# Side-chain recognition between a nanobody and a DUF1508 protein

Target, a DUF1508 domain-containing protein from Betaproteobacteria: MSASFQLKKSVDGQFYFSLRAADGLSVLRSETYTTLASARNGIESVRKNAGTESRYAFEKSANGKSYFNLKAANGQIIGSSPLYADPNGAKQAADTVRHHAATAPVHDA

Starting nanobody: QLQLVESGGGLVQAGGSMRLSCAASRNIIDYEMGWHRQAPGKQRELVAKIFDDRTNYADSVKGRFTISRDNTKNTVYLQMNSLKVEDTAVYYCAADDRGMFDYYWGQGTQVTVSS

Backbone model:
């Protein structure tokens, strides 16, 4: 299967999205939004920014796990990866986003 | 399933201080924790969030509010100083499960700031 965005609604009624890789595992998840329209705009922001390497900030958590944040041009975080046990996991997830986010379809989950 | 219970809200005079607590039902070390608020007639907004030692604040509360966490007690705090009438809202604790990509919310606690 190909990579796809999944739109979701949290229990408090806010909206968010994730990008699911071809293997079915999520590699990127958004902040929450108050409206569905804003969440859809967030997806378009990911599509526009995913190809620009400088928009990826790779980080370490306090207990040593690796992840990245994807940023818009203004520095705002538009999505974050899961926590991975080692840096290669985060790098592979970023490669998935970089190569697939621009064309990934959107599914209402 | 993670459960979040807020406490510490109530009535306070403008200029006063208040500390909110959020007790989590399990270990929160891999969670991004946050406080959001919803004033009457307004949409819910982020107030502060913390992941590890990294914090982020809404501009309207910078310098007045401090988020902190105690992972040994599975508890997150919001210290609110120099309170203004505009800070009146229901305050919600939130958890972002960075491993499972789920969000969890508490029931909220009312903070009322009188002039």
């Amino acid at each position: 299967m190909s990579a796809s965005f999944q739109l979701k609604k949290s229990v408090d009624g806010q909206f968010y999205f994730s990008l699911r890789a071809a293997d079915g595992l999520s590699v990127l998840r958004s902040e929450t939004y108050t409206t569905l329209a804003s969440a859809r705009n967030g997806i378009e922001s990911v599509r526009k920014n995913a190809g620009t390497e400088s928009r990826y900030a790779f980080e370490k958590s306090a207990n040593g796990k690796s992840y990245f944040n994807l940023k818009a041009a203004n520095g705002q975080i538009i999505g974050s990866s899961p926590l991975y046990a080692d840096p290669n996991g985060a790098k592979q997830a970023a490669d998935t986003v970089r190569h697939h986010a621009a064309t990934a379809p959107v599914h209402d989950a | 399933q993670l459960q979040l219970v807020e406490s510490g809200g109530g009535l306070v005079q403008a200029g006063g201080s208040m500390r909110l607590s959020c007790a989590a039902s399990r270990n929160i070390i891999d969670y991004e924790m946050g406080w959001h608020r919803q004033a009457p007639g307004k949409q819910r907004e982020l107030v502060a969030k913390i992941f590890d030692d990294r914090t982020n604040y809404a501009d309207s509360v910078k310098g007045r509010f401090t988020i902190s966490r105690d992972n040994t007690k599975n508890t997150v705090y919001l210290q609110m100083n120099s309170l203004k009438v505009e800070d009146t809202a229901v305050y919600y604790c939130a958890a972002d499960d960075r491993g499972m990509f789920d969000y969890y919310w508490g029931q909220g606690t009312q903070v009322t700031v009188s002039s």

The site spanned strands and loops of the target, with charged Arg29, Glu31 and Lys65 alongside the less polar Tyr67, Pro82 and Leu83. The binder's CDR1 and CDR2 loops met the region from Ser61 to Tyr67, its CDR3 lay across Arg29 and Pro82, and its framework reached Asp12. Numbering is sequential along each chain.

All structures and binding effects described here were computed rather than measured. Each mutant was built on, and compared with, the best design so far.

## 1. Asp52Arg

In CDR2, Asp52 rested against target Ser61 and Ala62 and hydrogen-bonded to the latter's backbone. The mutant was predicted to bind far worse. No reliable complex emerged, but a long, positive side chain probably suited this close backbone contact poorly.

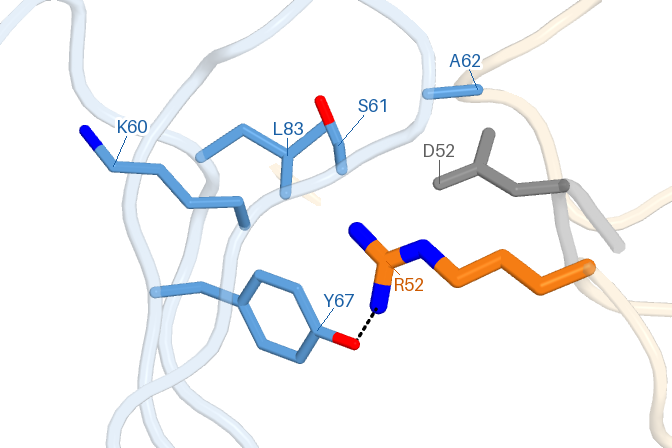
Asp52Arg near target Ser61 and Ala62, with the old side chain gray, the new one orange and target residues blue. Each close-up shows one of several predicted models, with close polar atoms joined by dashes; the discussion ignores those that don't recur across predictions.

## 2. Phe51Leu + Asp96Tyr

Phe51 in CDR2 touched target Ser61, Tyr67 and Leu83, while Asp96 in CDR3 formed a salt bridge with target Arg29. Together, the substitutions were predicted to be harmful. The binder's placement became uncertain, and neither change could be singled out.

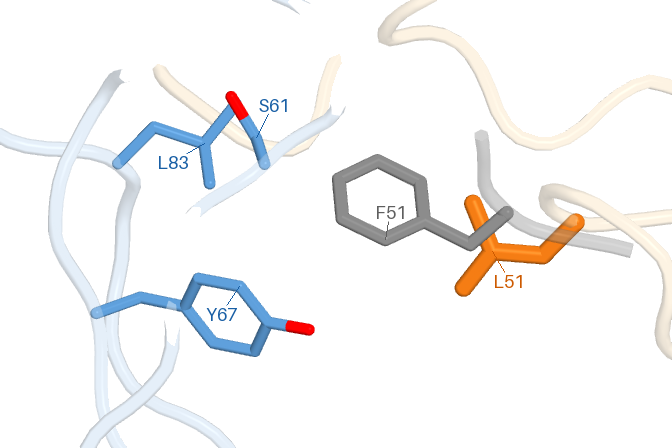
Phe51Leu beside target Ser61, Tyr67 and Leu83.

## 3. Phe51Arg + Gly99Glu

Phe51 again began against target Ser61, Tyr67 and Leu83, whereas Gly99 in CDR3 had no lasting partner. This mutant was predicted to bind better and became the best design so far.

Glu99 formed a salt bridge with target Lys65, while Arg51 made no persistent contact. The binder shifted, losing hydrogen bonds from Arg54 to target Tyr67 and from Arg98 to the target's Ser81 backbone, as well as Trp105's packing against target Asp12. The new charge pair may have outweighed these losses, although the two substitutions were not tested separately.

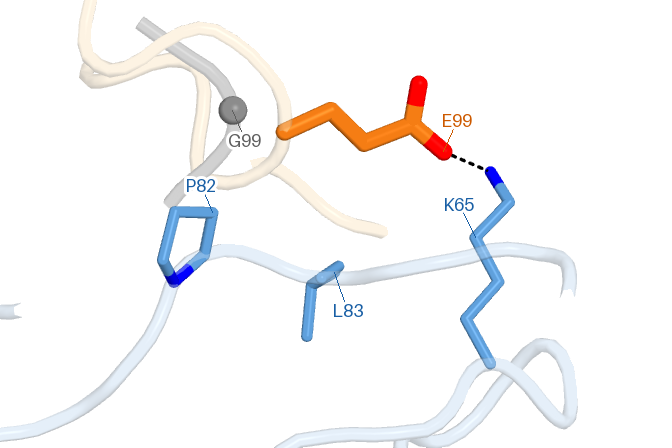
Gly99Glu near target Lys65, Pro82 and Leu83.

## 4. Arg98Phe

Arg98 in CDR3 lay against target Leu83, and their backbones shared a hydrogen bond. Phenylalanine was predicted to be very harmful. With no dependable bound arrangement, the cause remained unclear, though a broad, rigid ring may have hindered the backbone pairing.

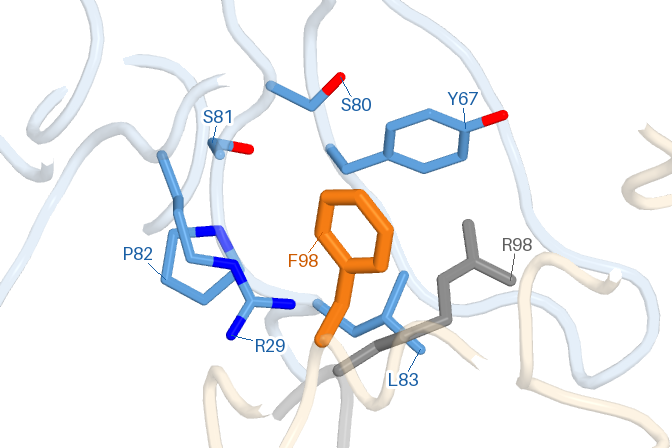
Arg98Phe among target Tyr67, Pro82 and Leu83.

## 5. Phe101Trp

The ring of CDR3's Phe101 sat against target Ser26, Arg29 and Pro82. The substitution was predicted to be harmless but offered no clear gain, so phenylalanine stayed. Tryptophan also reached target Leu28 and Ser81, and binder Asp30 gained a hydrogen bond to the target's Asn63 backbone. Apparently either ring covered this patch adequately.

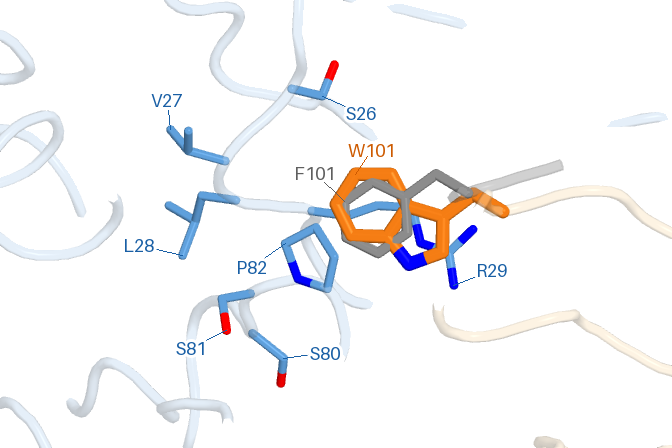
Phe101Trp with target Ser26, Leu28, Arg29, Ser81 and Pro82.

## 6. Ile29Thr + Phe101Ser

Ile29 in CDR1 touched target Asn63, and Phe101 covered target Ser26, Arg29 and Pro82. Predicted binding was far worse, and the binder could not be placed reliably. Both substitutions removed nonpolar surface, a plausible cause, but their shares could not be separated.

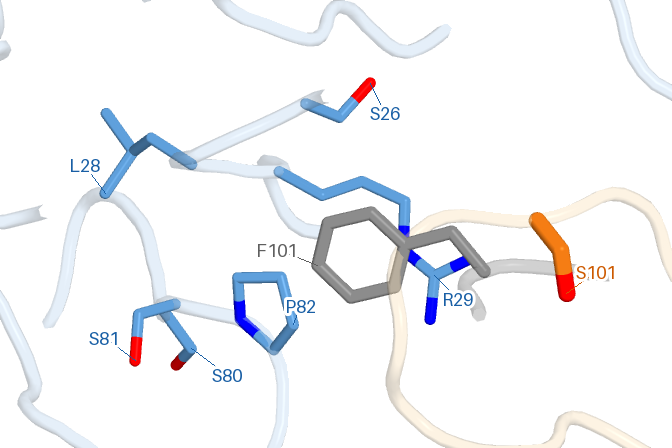
Phe101Ser, laid onto the earlier design's pose, near target Ser26, Arg29 and Pro82.

## 7. Asp52Glu

Binder Asp52 now rested on target Ala62. The mutant was predicted to bind about equally well and was not carried forward. Glutamate only grazed target Ser61 and Ala62, while binder Asp30 gained a hydrogen bond to the target's Asn63 backbone. Given the earlier arginine result, extra length seemed tolerable if the side chain remained acidic.

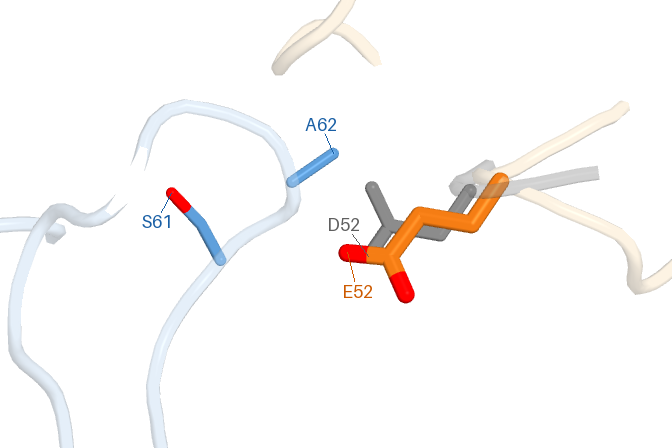
Asp52Glu beside target Ser61 and Ala62.

## 8. Arg98Phe + Phe101Asp

Within CDR3, Arg98 paired with target Leu83, and Phe101 contacted target Ser26, Arg29 and Pro82. The combination was predicted to be severely harmful, leaving no credible complex. Arg98Phe had been very damaging alone, so this said little about aspartate at position 101.

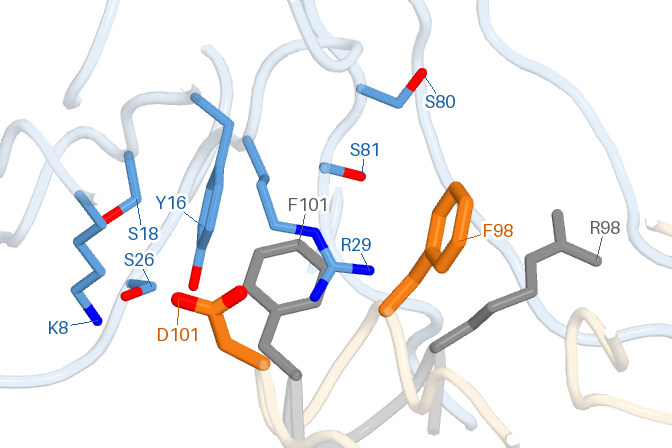
Arg98Phe + Phe101Asp, laid onto the earlier design's pose, near target Ser26, Arg29 and Ser81.

## 9. Asp96Tyr

Binder Asp96 held its salt bridge to target Arg29. With tyrosine there, the nanobody was predicted to bind worse. Tyr96 lay against Arg29 and hydrogen-bonded to it, and binder Phe101 gained contact with target Leu28. These contacts did not explain the decline, though the bulky ring may have been awkward to accommodate.

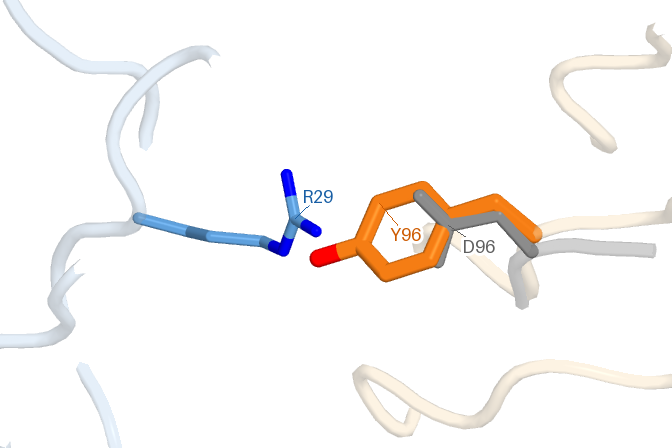
Asp96Tyr beside target Arg29.

## 10. Asp96Leu

The same aspartate, paired with target Arg29, was replaced by leucine. This was predicted to be helpful and was carried forward. Leu96 packed against Arg29, and binder Arg54 gained a salt bridge to target Glu59. Arginine offers a hydrocarbon stem as well as a charge, and a medium-sized aliphatic partner may have suited it better than an acid or a ring.

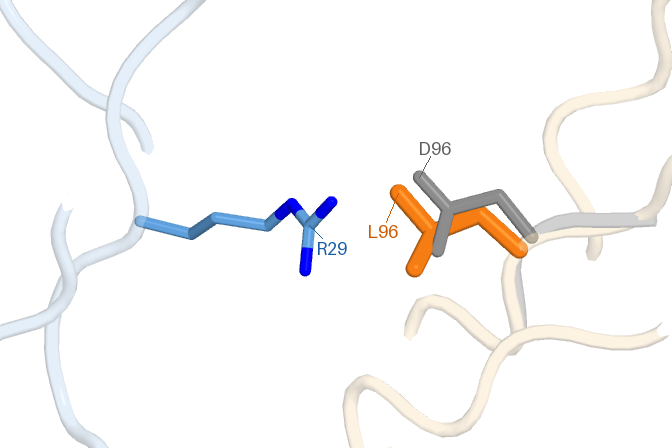
Asp96Leu beside target Arg29.

## 11. Arg54Ile

Arg54 in CDR2 carried the new salt bridge to target Glu59. Worse binding was predicted for the mutant. Isoleucine found no consistent partner, suggesting that this position needed a long, polar side chain to reach the target.

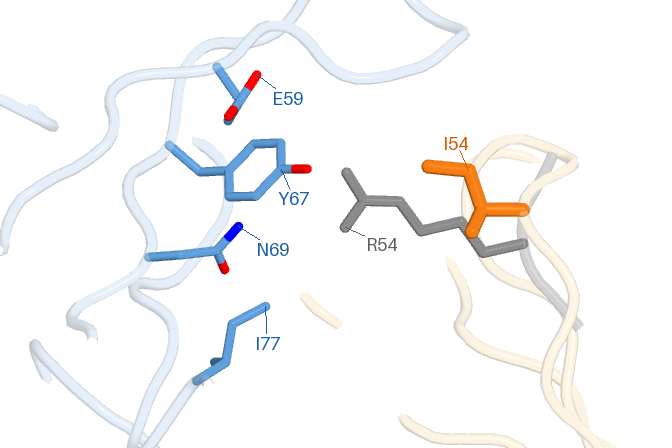
Arg54Ile near target Glu59 and Tyr67.

## 12. Glu99Phe

Binder Glu99 formed a charge pair with target Lys65. Its replacement was predicted to be harmful. The binder adopted a different pose, with Phe99 against target Tyr67 and Leu83 and its backbone hydrogen-bonded to target Arg29. These contacts apparently failed to compensate for the salt bridge, which may have helped orient CDR3.

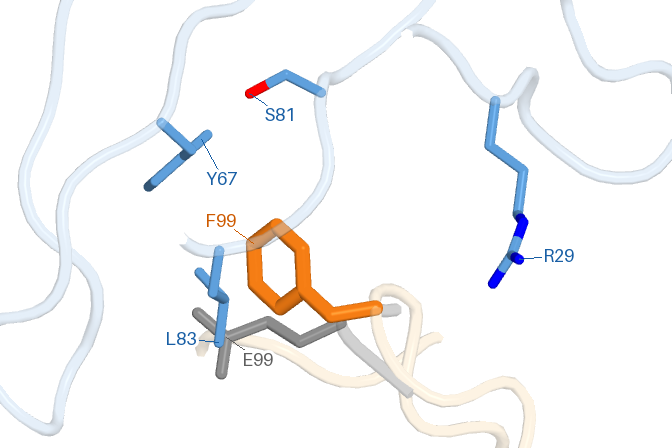
Glu99Phe, with the old binder laid onto the new pose, near target Arg29, Tyr67 and Leu83.

## 13. Phe101Asp

Binder Phe101 now touched target Ser26, Arg29, Ser81 and Pro82. The mutant was predicted to bind far worse and had no well-defined bound position. This single substitution suggested that a small acid could not replace aromatic packing, even with a positive target residue nearby.

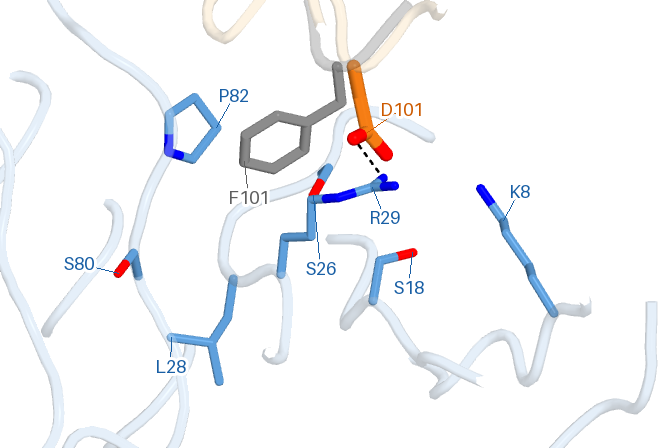
Phe101Asp among target Ser26, Leu28, Arg29 and Pro82.

## 14. Arg98Leu

Binder Arg98 still met target Leu83 through packing and a hydrogen bond between backbones. Leucine was predicted to be helpful, and the mutant became the best design so far.

Both interactions survived. Binder Arg51 gained contact with target Tyr67, while binder Arg54 lost its bridge to target Glu59. Leucine plausibly matched its nonpolar neighbor without arginine's charge or phenylalanine's rigid bulk.

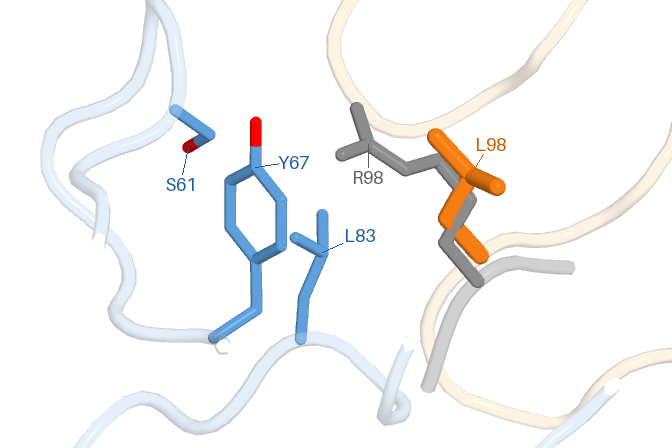
Arg98Leu with target Ser61, Tyr67 and Leu83.

## 15. Asp30Met + Arg51Lys

Asp30 in CDR1 hydrogen-bonded to target Asn63, formed a salt bridge with Lys65, and touched Leu83. Binder Arg51 leaned on target Tyr67. The pair was predicted to be strongly harmful, and no trustworthy complex resulted. Losing aspartate's polar contacts was a plausible cause, but a contribution from Arg51Lys could not be excluded.

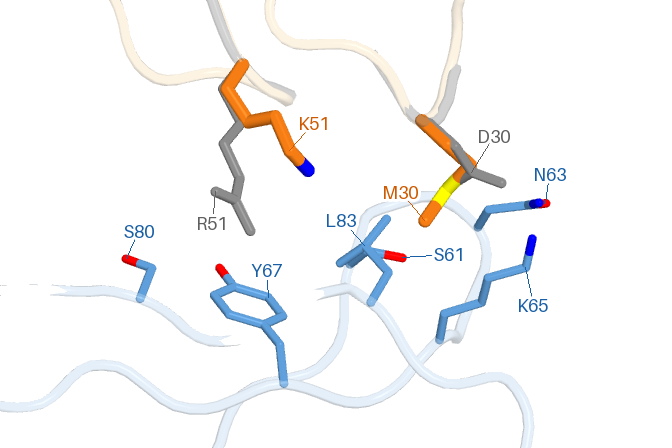
Asp30Met + Arg51Lys, laid onto the earlier design's pose, near target Asn63, Lys65, Tyr67 and Leu83.

## 16. Tyr103Val

Tyr103 in CDR3, well connected in the starting complex, by now only brushed target Arg29. The valine mutant was predicted to bind better and was retained. Valine made similarly marginal contact with Arg29, so the contacts did not account for the gain.

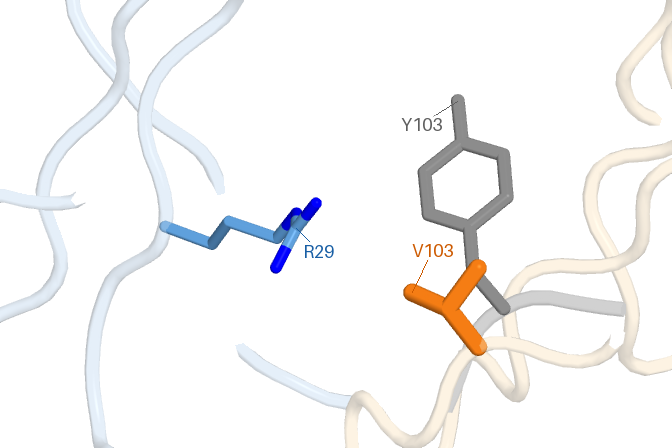
Tyr103Val near target Arg29.

## What this target wants from a binder

The best design overall carried Phe51Arg + Asp96Leu + Arg98Leu + Gly99Glu + Tyr103Val. It was predicted to bind far better than the start, with a confidently modelled interface.

Final nanobody: QLQLVESGGGLVQAGGSMRLSCAASRNIIDYEMGWHRQAPGKQRELVAKIRDDRTNYADSVKGRFTISRDNTKNTVYLQMNSLKVEDTAVYYCAALDLEMFDVYWGQGTQVTVSS

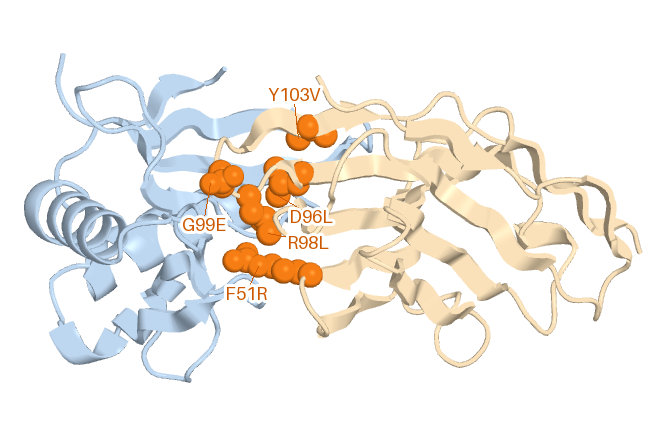
The final complex, with the target pale blue, the binder pale orange and side chains that differ from the start as orange spheres.

The predictions favored a largely nonpolar CDR3 face: leucine at 96 against target Arg29, leucine at 98 against target Leu83 with their backbones paired, and phenylalanine or tryptophan at 101 over target Ser26, Arg29 and Pro82. Valine was preferred to tyrosine at binder position 103, for unclear reasons.

Around this face, they favored glutamate at 99 for target Lys65, either acid at 52 near target Ala62, and arginine at 54, which finally hydrogen-bonded to target Tyr67. Binder Asp30 also engaged Lys65, and binder Arg51 touched Tyr67, although neither position was tested alone.

The choices predicted to weaken binding were arginine at 52, isoleucine at 54, aspartate at 101, and the aromatic residues tried at 96, 98 and 99. Fit appeared to matter more than added contacts, and a salt bridge that seemed valuable at position 99 was better exchanged for nonpolar packing at 96.